# Fitting a helical minibinder to a Sel1 repeat protein

A tryptophan stands out in the binding site of this Sel1 repeat protein from Eggerthia catenaformis, where helices and loops also display lysines, aliphatic side chains and tyrosines. Its designed partner is a 74-residue minibinder. Every structure and binding outcome here is a computer prediction, not a measurement.

Target sequence: MGKISADVKKMLKQFDHNEKEVMLTLGYAYWNGEGINKSKTKAIEVWTKGSELGDGECSYHLGELYEKGLIVDMSANKARTFYQASASQGYLEGIYKTGYCFEYGFGVYKDLEKAADYYKKAARMGSQKAKDALLRLDISIS

Starting binder: MTPKEELEKLLAEYKEVIKSDLSFEEKQAFIKEKVKEYLKHEEKYDGVDDSAFDAILDLNQKLIREHLEKEEAQ

This is the structural model for those sequences.
Amino acid sequence: MGKISADVKKMLKQFDHNEKEVMLTLGYAYWNGEGINKSKTKAIEVWTKGSELGDGECSYHLGELYEKGLIVDMSANKARTFYQASASQGYLEGIYKTGYCFEYGFGVYKDLEKAADYYKKAARMGSQKAKDALLRLDISIS
Amino acid sequence: MTPKEELEKLLAEYKEVIKSDLSFEEKQAFIKEKVKEYLKHEEKYDGVDDSAFDAILDLNQKLIREHLEKEEAQ
Repeated sequence: MGKISADVKKMLKQFDHNEKEVMLTLGYAYWNGEGINKSKTKAIEVWTKGSELGDGECSYHLGELYEKGLIVDMSANKARTFYQASASQGYLEGIYKTGYCFEYGFGVYKDLEKAADYYKKAARMGSQKAKDALLRLDISIS
Repeated sequence: MTPKEELEKLLAEYKEVIKSDLSFEEKQAFIKEKVKEYLKHEEKYDGVDDSAFDAILDLNQKLIREHLEKEEAQ
């Protein structure tokens, strides 16, 4: 009810000291209102810091928010930028989503060769979505 | 009506809006206004299961993807 739990107080201190490992979890705490008052805006702020510090899952969530729209204005360019950051930070779903951006020209010019490269990487890492995309693109035949 | 029930009603409403013959832009305008109101009164949902809100976001992503794929007509 406006009180901050002991766990969240600790995470807020870690946030103030730029400790990357807390950013994902603290963002979820704000997003869901767990041990702190719910704030989608604060969750975005925290995940933005996590993305800047190299947390690929934070970058991925930001990409999703710009793709989904509603909380922030939809932006294909920002979504693609965050998905690419997520991919460069080694996050599997970010690698898959970057392939998706190149396949459909979402925030970038369409480039099926790059899409296939990203999908192959994600598939090798275990992404079923990427394997399905490669099948849809008929890459295994050629 | 509880805040949880309000969100569940909104989700059901948006599902019907999506099925309608409204344009993509009209469907976006409907749900953007509703989400703005949610964000303005976010404290109302403290301690509330608002999984229906997450479902609304997921539906909007699906609608955007379908719109994108239609425009790319490959």

Each candidate adds mutations to the incumbent, the best design so far, and is compared with it. Target residues are marked as such, and all others belong to the binder.

## The lysine-rich stretch and the aromatic patch

Imagine a binder that differs from the start only by E42D and D46E: how would its affinity compare? It is predicted to be far lower. E42, in helix 2, lies along target K38, S39 and K40 and hydrogen bonds to the backbone of the last, while D46, in the following loop, bonds to the backbone of target K38. The candidate cannot be placed reliably on the target. Both charges are conserved, which suggests that side-chain length matters at one or both positions.

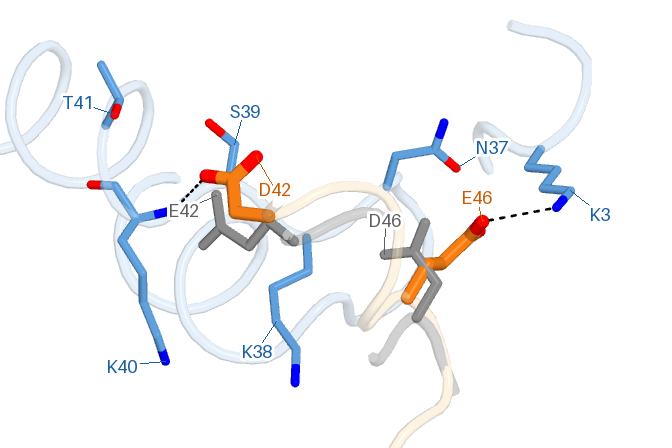
E42D and D46E near target N37, K38, S39 and K40, with old side chains in gray, new ones in orange and target residues in blue. In every panel, a dashed line is a polar contact in that particular model; only those that persist from model to model count as bonds in the text.

Do I56V and R65Y hurt binding? Yes, the prediction is weaker. Both lie in helix 3, and position 56 only grazes target L70 either way. R65 touches target Y100 and sits near the like charge of target K97, whereas Y65 hydrogen bonds to target E67 and meets target Y100 and F106. That looks attractive, but L57 loses contact with target W31, and the contacts do not settle the cause.

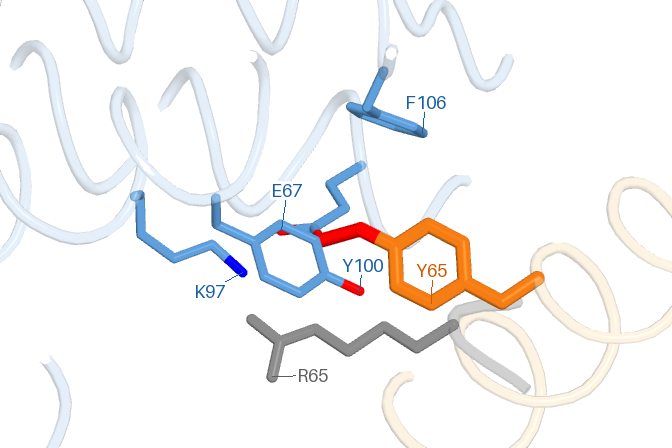
R65Y among target E67, K97, Y100 and F106.

Is binding increased, decreased or unchanged by E72K? It is predicted to be essentially unchanged. Near the end of helix 3, E72 brushes target Y104 and K110, and K72 rests against that tyrosine. This peripheral position seems indifferent to charge reversal, and the incumbent stays.

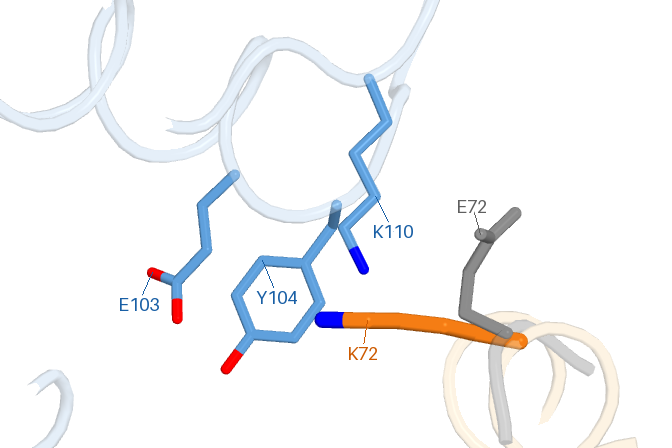
E72K beside target E103, Y104 and K110.

What is the verdict on E42R with E69R? Strongly unfavorable, by prediction, with no dependable binding arrangement. In the incumbent, E69 in helix 3 leans on target Y104, and E42 sits between target K38 and K40. An arginine at 42 would bring positive charge to these lysines, a plausible cause, though E69R may contribute.

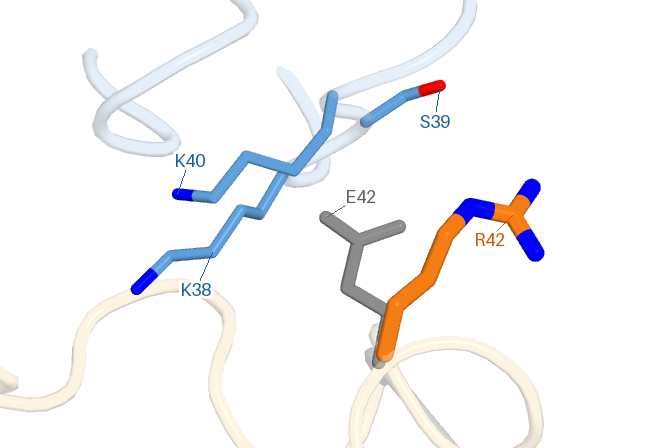
E42R near target K38, S39 and K40, with the candidate laid onto the earlier design's pose.

## Helices 2 and 3 around target K40 and L70

Say we engineer in Y38E, E42K and L68N: gain, loss or no real change? A large predicted loss, and the complex becomes uncertain. Y38 in helix 2 lies against target K40, and L68 in helix 3 against target F106, so the polar replacements give up nonpolar surface at both ends of the interface. E42K again sets a positive charge by the target's lysines. Any of these could be responsible.

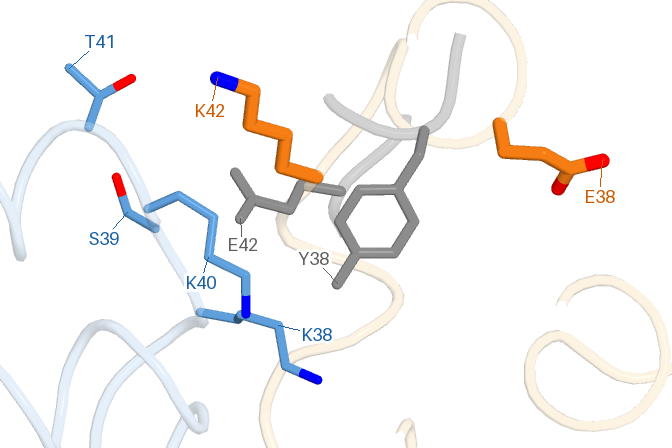
E42K and Y38E near target K38, S39 and K40, with the candidate laid onto the earlier design's pose.

How does the candidate with F53R and E69D stack up against the incumbent? It falls far behind in predicted binding and has no trustworthy placement. F53 in helix 3 covers target K40 and I71, and arginine would put a charge against both a lysine and a hydrophobic side chain. That seems the likelier problem, although E69D also shortens the residue touching target Y104.

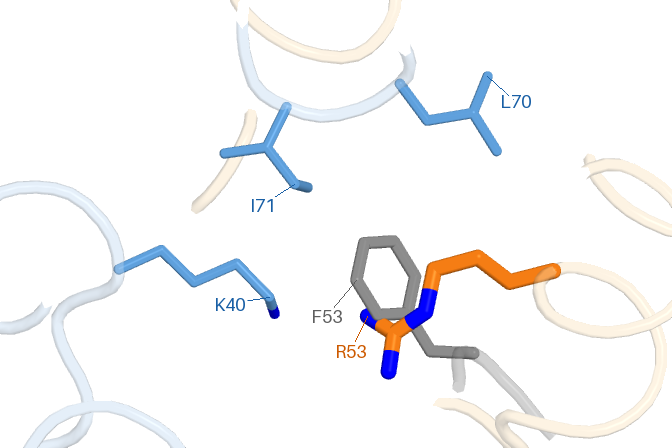
F53R beside target K40, L70 and I71.

How would affinity compare with only Q61F and E72Y changed? It is expected to be lower. Q61, midway along helix 3, hydrogen bonds to target E67. F61 still touches target E67 and K68 but cannot make that bond, while Y72 settles against target Y104 and K110. The added contact at the edge may not make up for a nonpolar ring among charged residues.

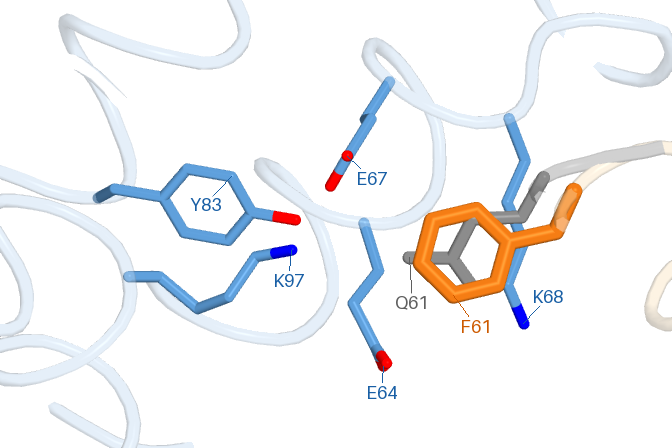
Q61F near target E64, E67, K68 and K97.

Do K32M, L39A and N60Y hurt binding? Yes, severely in the prediction, which finds no convincing complex. In helix 2, K32 touches target L70, and L39 touches target K40 and I71. N60 in helix 3 lies on target L70 and bonds to the backbone of target K68. Alanine may leave a gap and tyrosine may crowd a close backbone contact, but the effects cannot be separated.

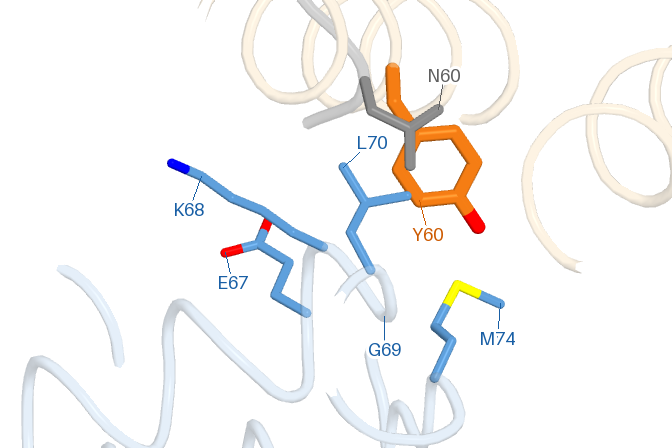
N60Y beside target K68, G69 and L70.

Do L57E and R65F increase binding, decrease it or leave it unchanged? Predicted binding increases, and this candidate becomes the incumbent. L57 in helix 3 touches target W31, L70 and I71. E57 keeps the leucine contact and forms a salt bridge with target K68, which D58 gives up. F65 meets target E67 and F106 and removes the positive charge near target K97. Elsewhere, Y38 gains a hydrogen bond and E42 a salt bridge to target K40.

Better charge matching is a reasonable explanation, but neither mutation earns the credit alone. R65Y also removed that charge, in a candidate that fared worse.

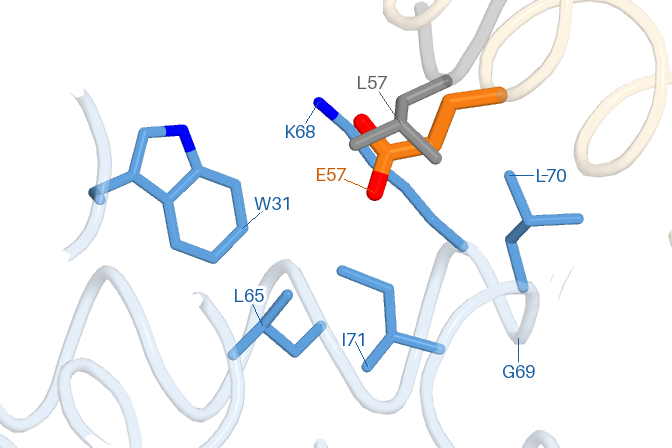
L57E among target W31, K68, L70 and I71.

What is the verdict on V35F? Unfavorable, with weaker predicted binding. V35 in helix 2 sits on target L70, and the larger ring reaches target I71 as well. However, target K40 loses its hydrogen bond from Y38, its contact with L39 and its salt bridge with E42. The added bulk probably shifts helix 2 away from these interactions.

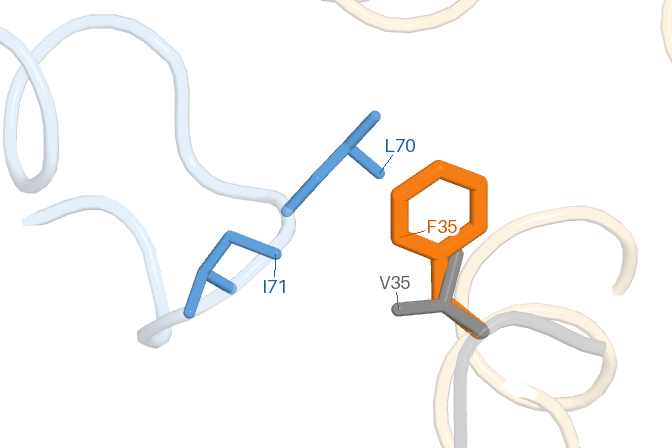
V35F against target L70 and I71.

Suppose we introduce E42R, Y45A and Q61R: gain, loss or no real change? A large loss is predicted, with the binder's position unresolved. E42R forfeits the salt bridge to target K40 and invites repulsion. Y45 in helix 2 bonds to target K38 through its backbone, which alanine could in principle still do, and Q61R replaces the hydrogen-bond partner of target E67. Suspicion falls on position 42, altered in earlier large losses, though never by itself.

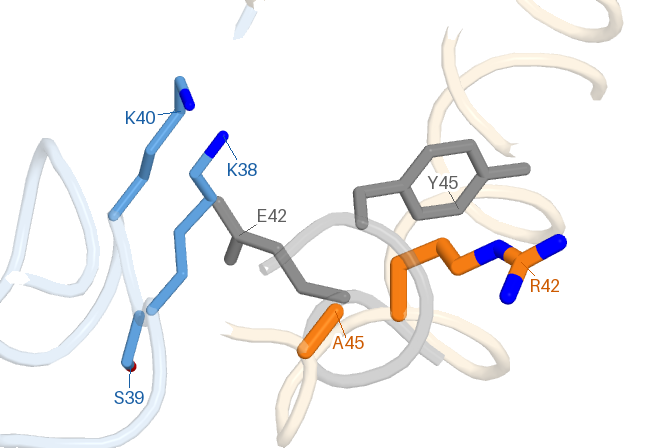
E42R and Y45A near target K38, S39 and K40, with the candidate laid onto the earlier design's pose.

## The binder's loop and its flanking helices

Where do D46S, V48S and E57F leave a candidate relative to the incumbent? Far behind in predicted binding, without a reliable docked structure. The loop holds target K38 through D46 and the backbone of V48, and two serines may loosen that arrangement. Phenylalanine at 57 cannot keep the salt bridge to target K68. Since the starting design docks with leucine there, loss of that charge alone seems an incomplete explanation.

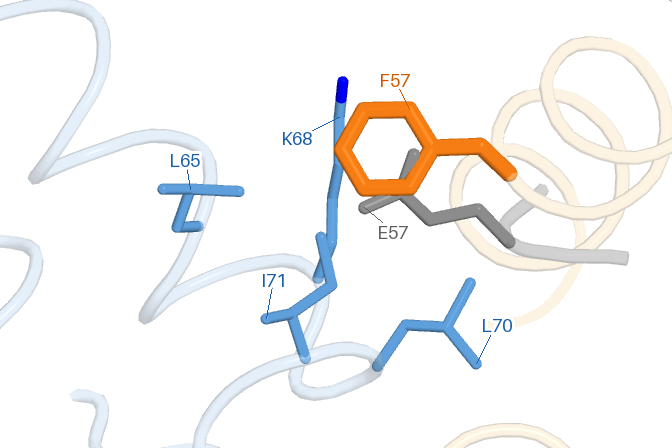
E57F near target K68, L70 and I71.

Imagine changing only D46N: how would affinity compare? It is predicted to be higher, making this the new incumbent. Like D46, N46 bonds to the backbone of target K38, but it also touches and hydrogen bonds to target N37. The backbone bond from Y45 to target K38 is lost. An amide can donate as well as accept hydrogen bonds at nearly the size of aspartate, which probably suits this spot.

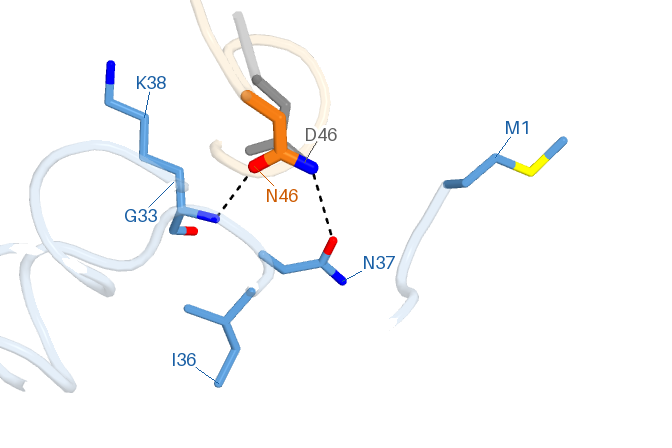
D46N beside target I36, N37 and K38.

Do D50N, Q61R and L68M hurt binding? No, they are predicted to help, and all three are carried forward. In the loop, D50 forms salt bridges with target K38 and K40. N50 instead hydrogen bonds to both, to target N32 and to the backbone of target W31. R61 trades the bond to target E67 for a salt bridge with target E64, despite the nearby positive charges of target K68 and K97. L68 by now only skims target M74, while M68 reaches target F106.

Each could contribute. The result also suggests that Q61R alone does not account for the earlier large loss that included it.

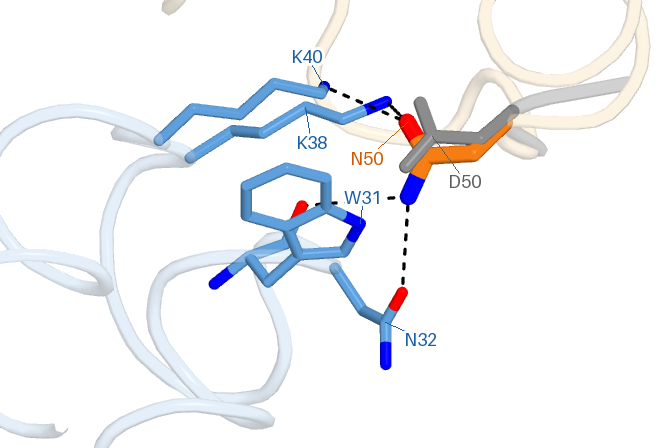
D50N among target W31, N32, K38 and K40.

With V48D, F53Q and M68S, is binding increased, decreased or unchanged? It is sharply decreased in the prediction. D48 loses valine's backbone bond and scarcely reaches target K38. Q53 hydrogen bonds to target K40 but gives up the ring's contact with target I71, and S68 no longer reaches target F106. Y38 and L39 lose contacts too. New polar bonds apparently fail to replace the lost nonpolar surface, though the blame cannot be divided.

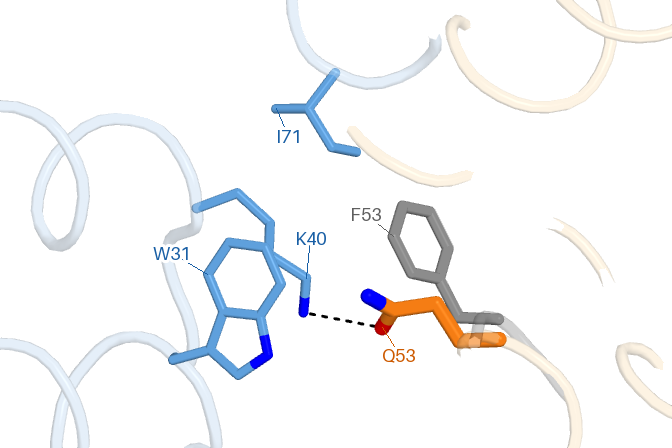
F53Q near target W31, K40 and I71.

What is the verdict on K32Y? Unfavorable, as predicted binding weakens. In this incumbent, K32 in helix 2 forms a salt bridge with target D73. Y32 instead lies on target L70 and bonds to the backbone of target G69, while E43 loses touch with target N37. The charge pair seems to be worth more than the ring's new contacts.

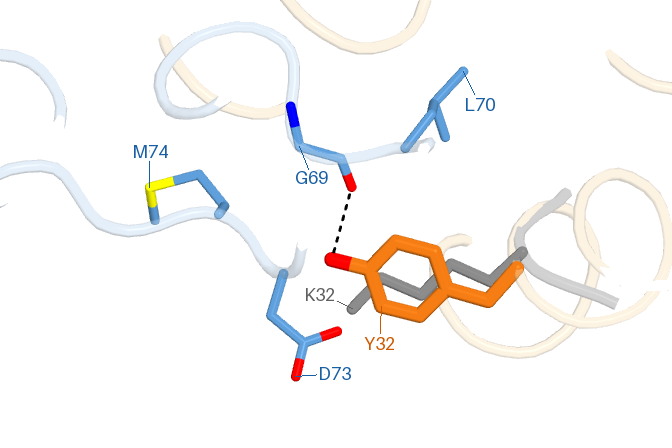
K32Y beside target G69, L70 and D73.

## What the target wants from a binder

The best design carries D46N, D50N, L57E, Q61R, R65F and L68M. It is predicted to bind far better than the start, with a confidently modelled interface.

Final binder: MTPKEELEKLLAEYKEVIKSDLSFEEKQAFIKEKVKEYLKHEEKYNGVDNSAFDAIEDLNRKLIFEHMEKEEAQ

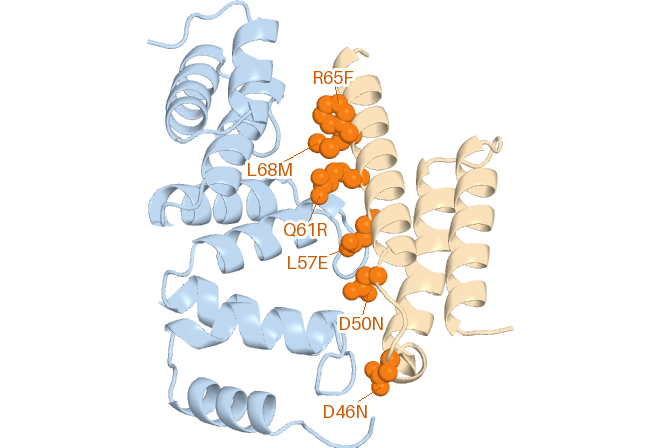
The final complex, with the target in pale blue, the binder in pale orange and side chains that differ from the start as orange spheres.

Along target N37 to K40, the predictions favor glutamate at 42 and asparagines at 46 and 50, which make hydrogen bonds to both backbone and side chains. Y38, L39 and F53 supply nonpolar cover for target K40 and I71. Around target L70, they favor I31, a compact V35 and N60, with charged partners nearby: K32 for target D73, E57 for target K68 and R61 for target E64. Farther along helix 3, F65 and M68 meet target Y104 and F106, while position 72 tolerates either charge.

The predictions argue against shortening or reversing the charge of E42, making F53 polar, and placing aromatic rings at 32 or 35. Only D46N, V35F, K32Y and E72K are tested alone, so the other preferences are inferences from contacts and combined mutations.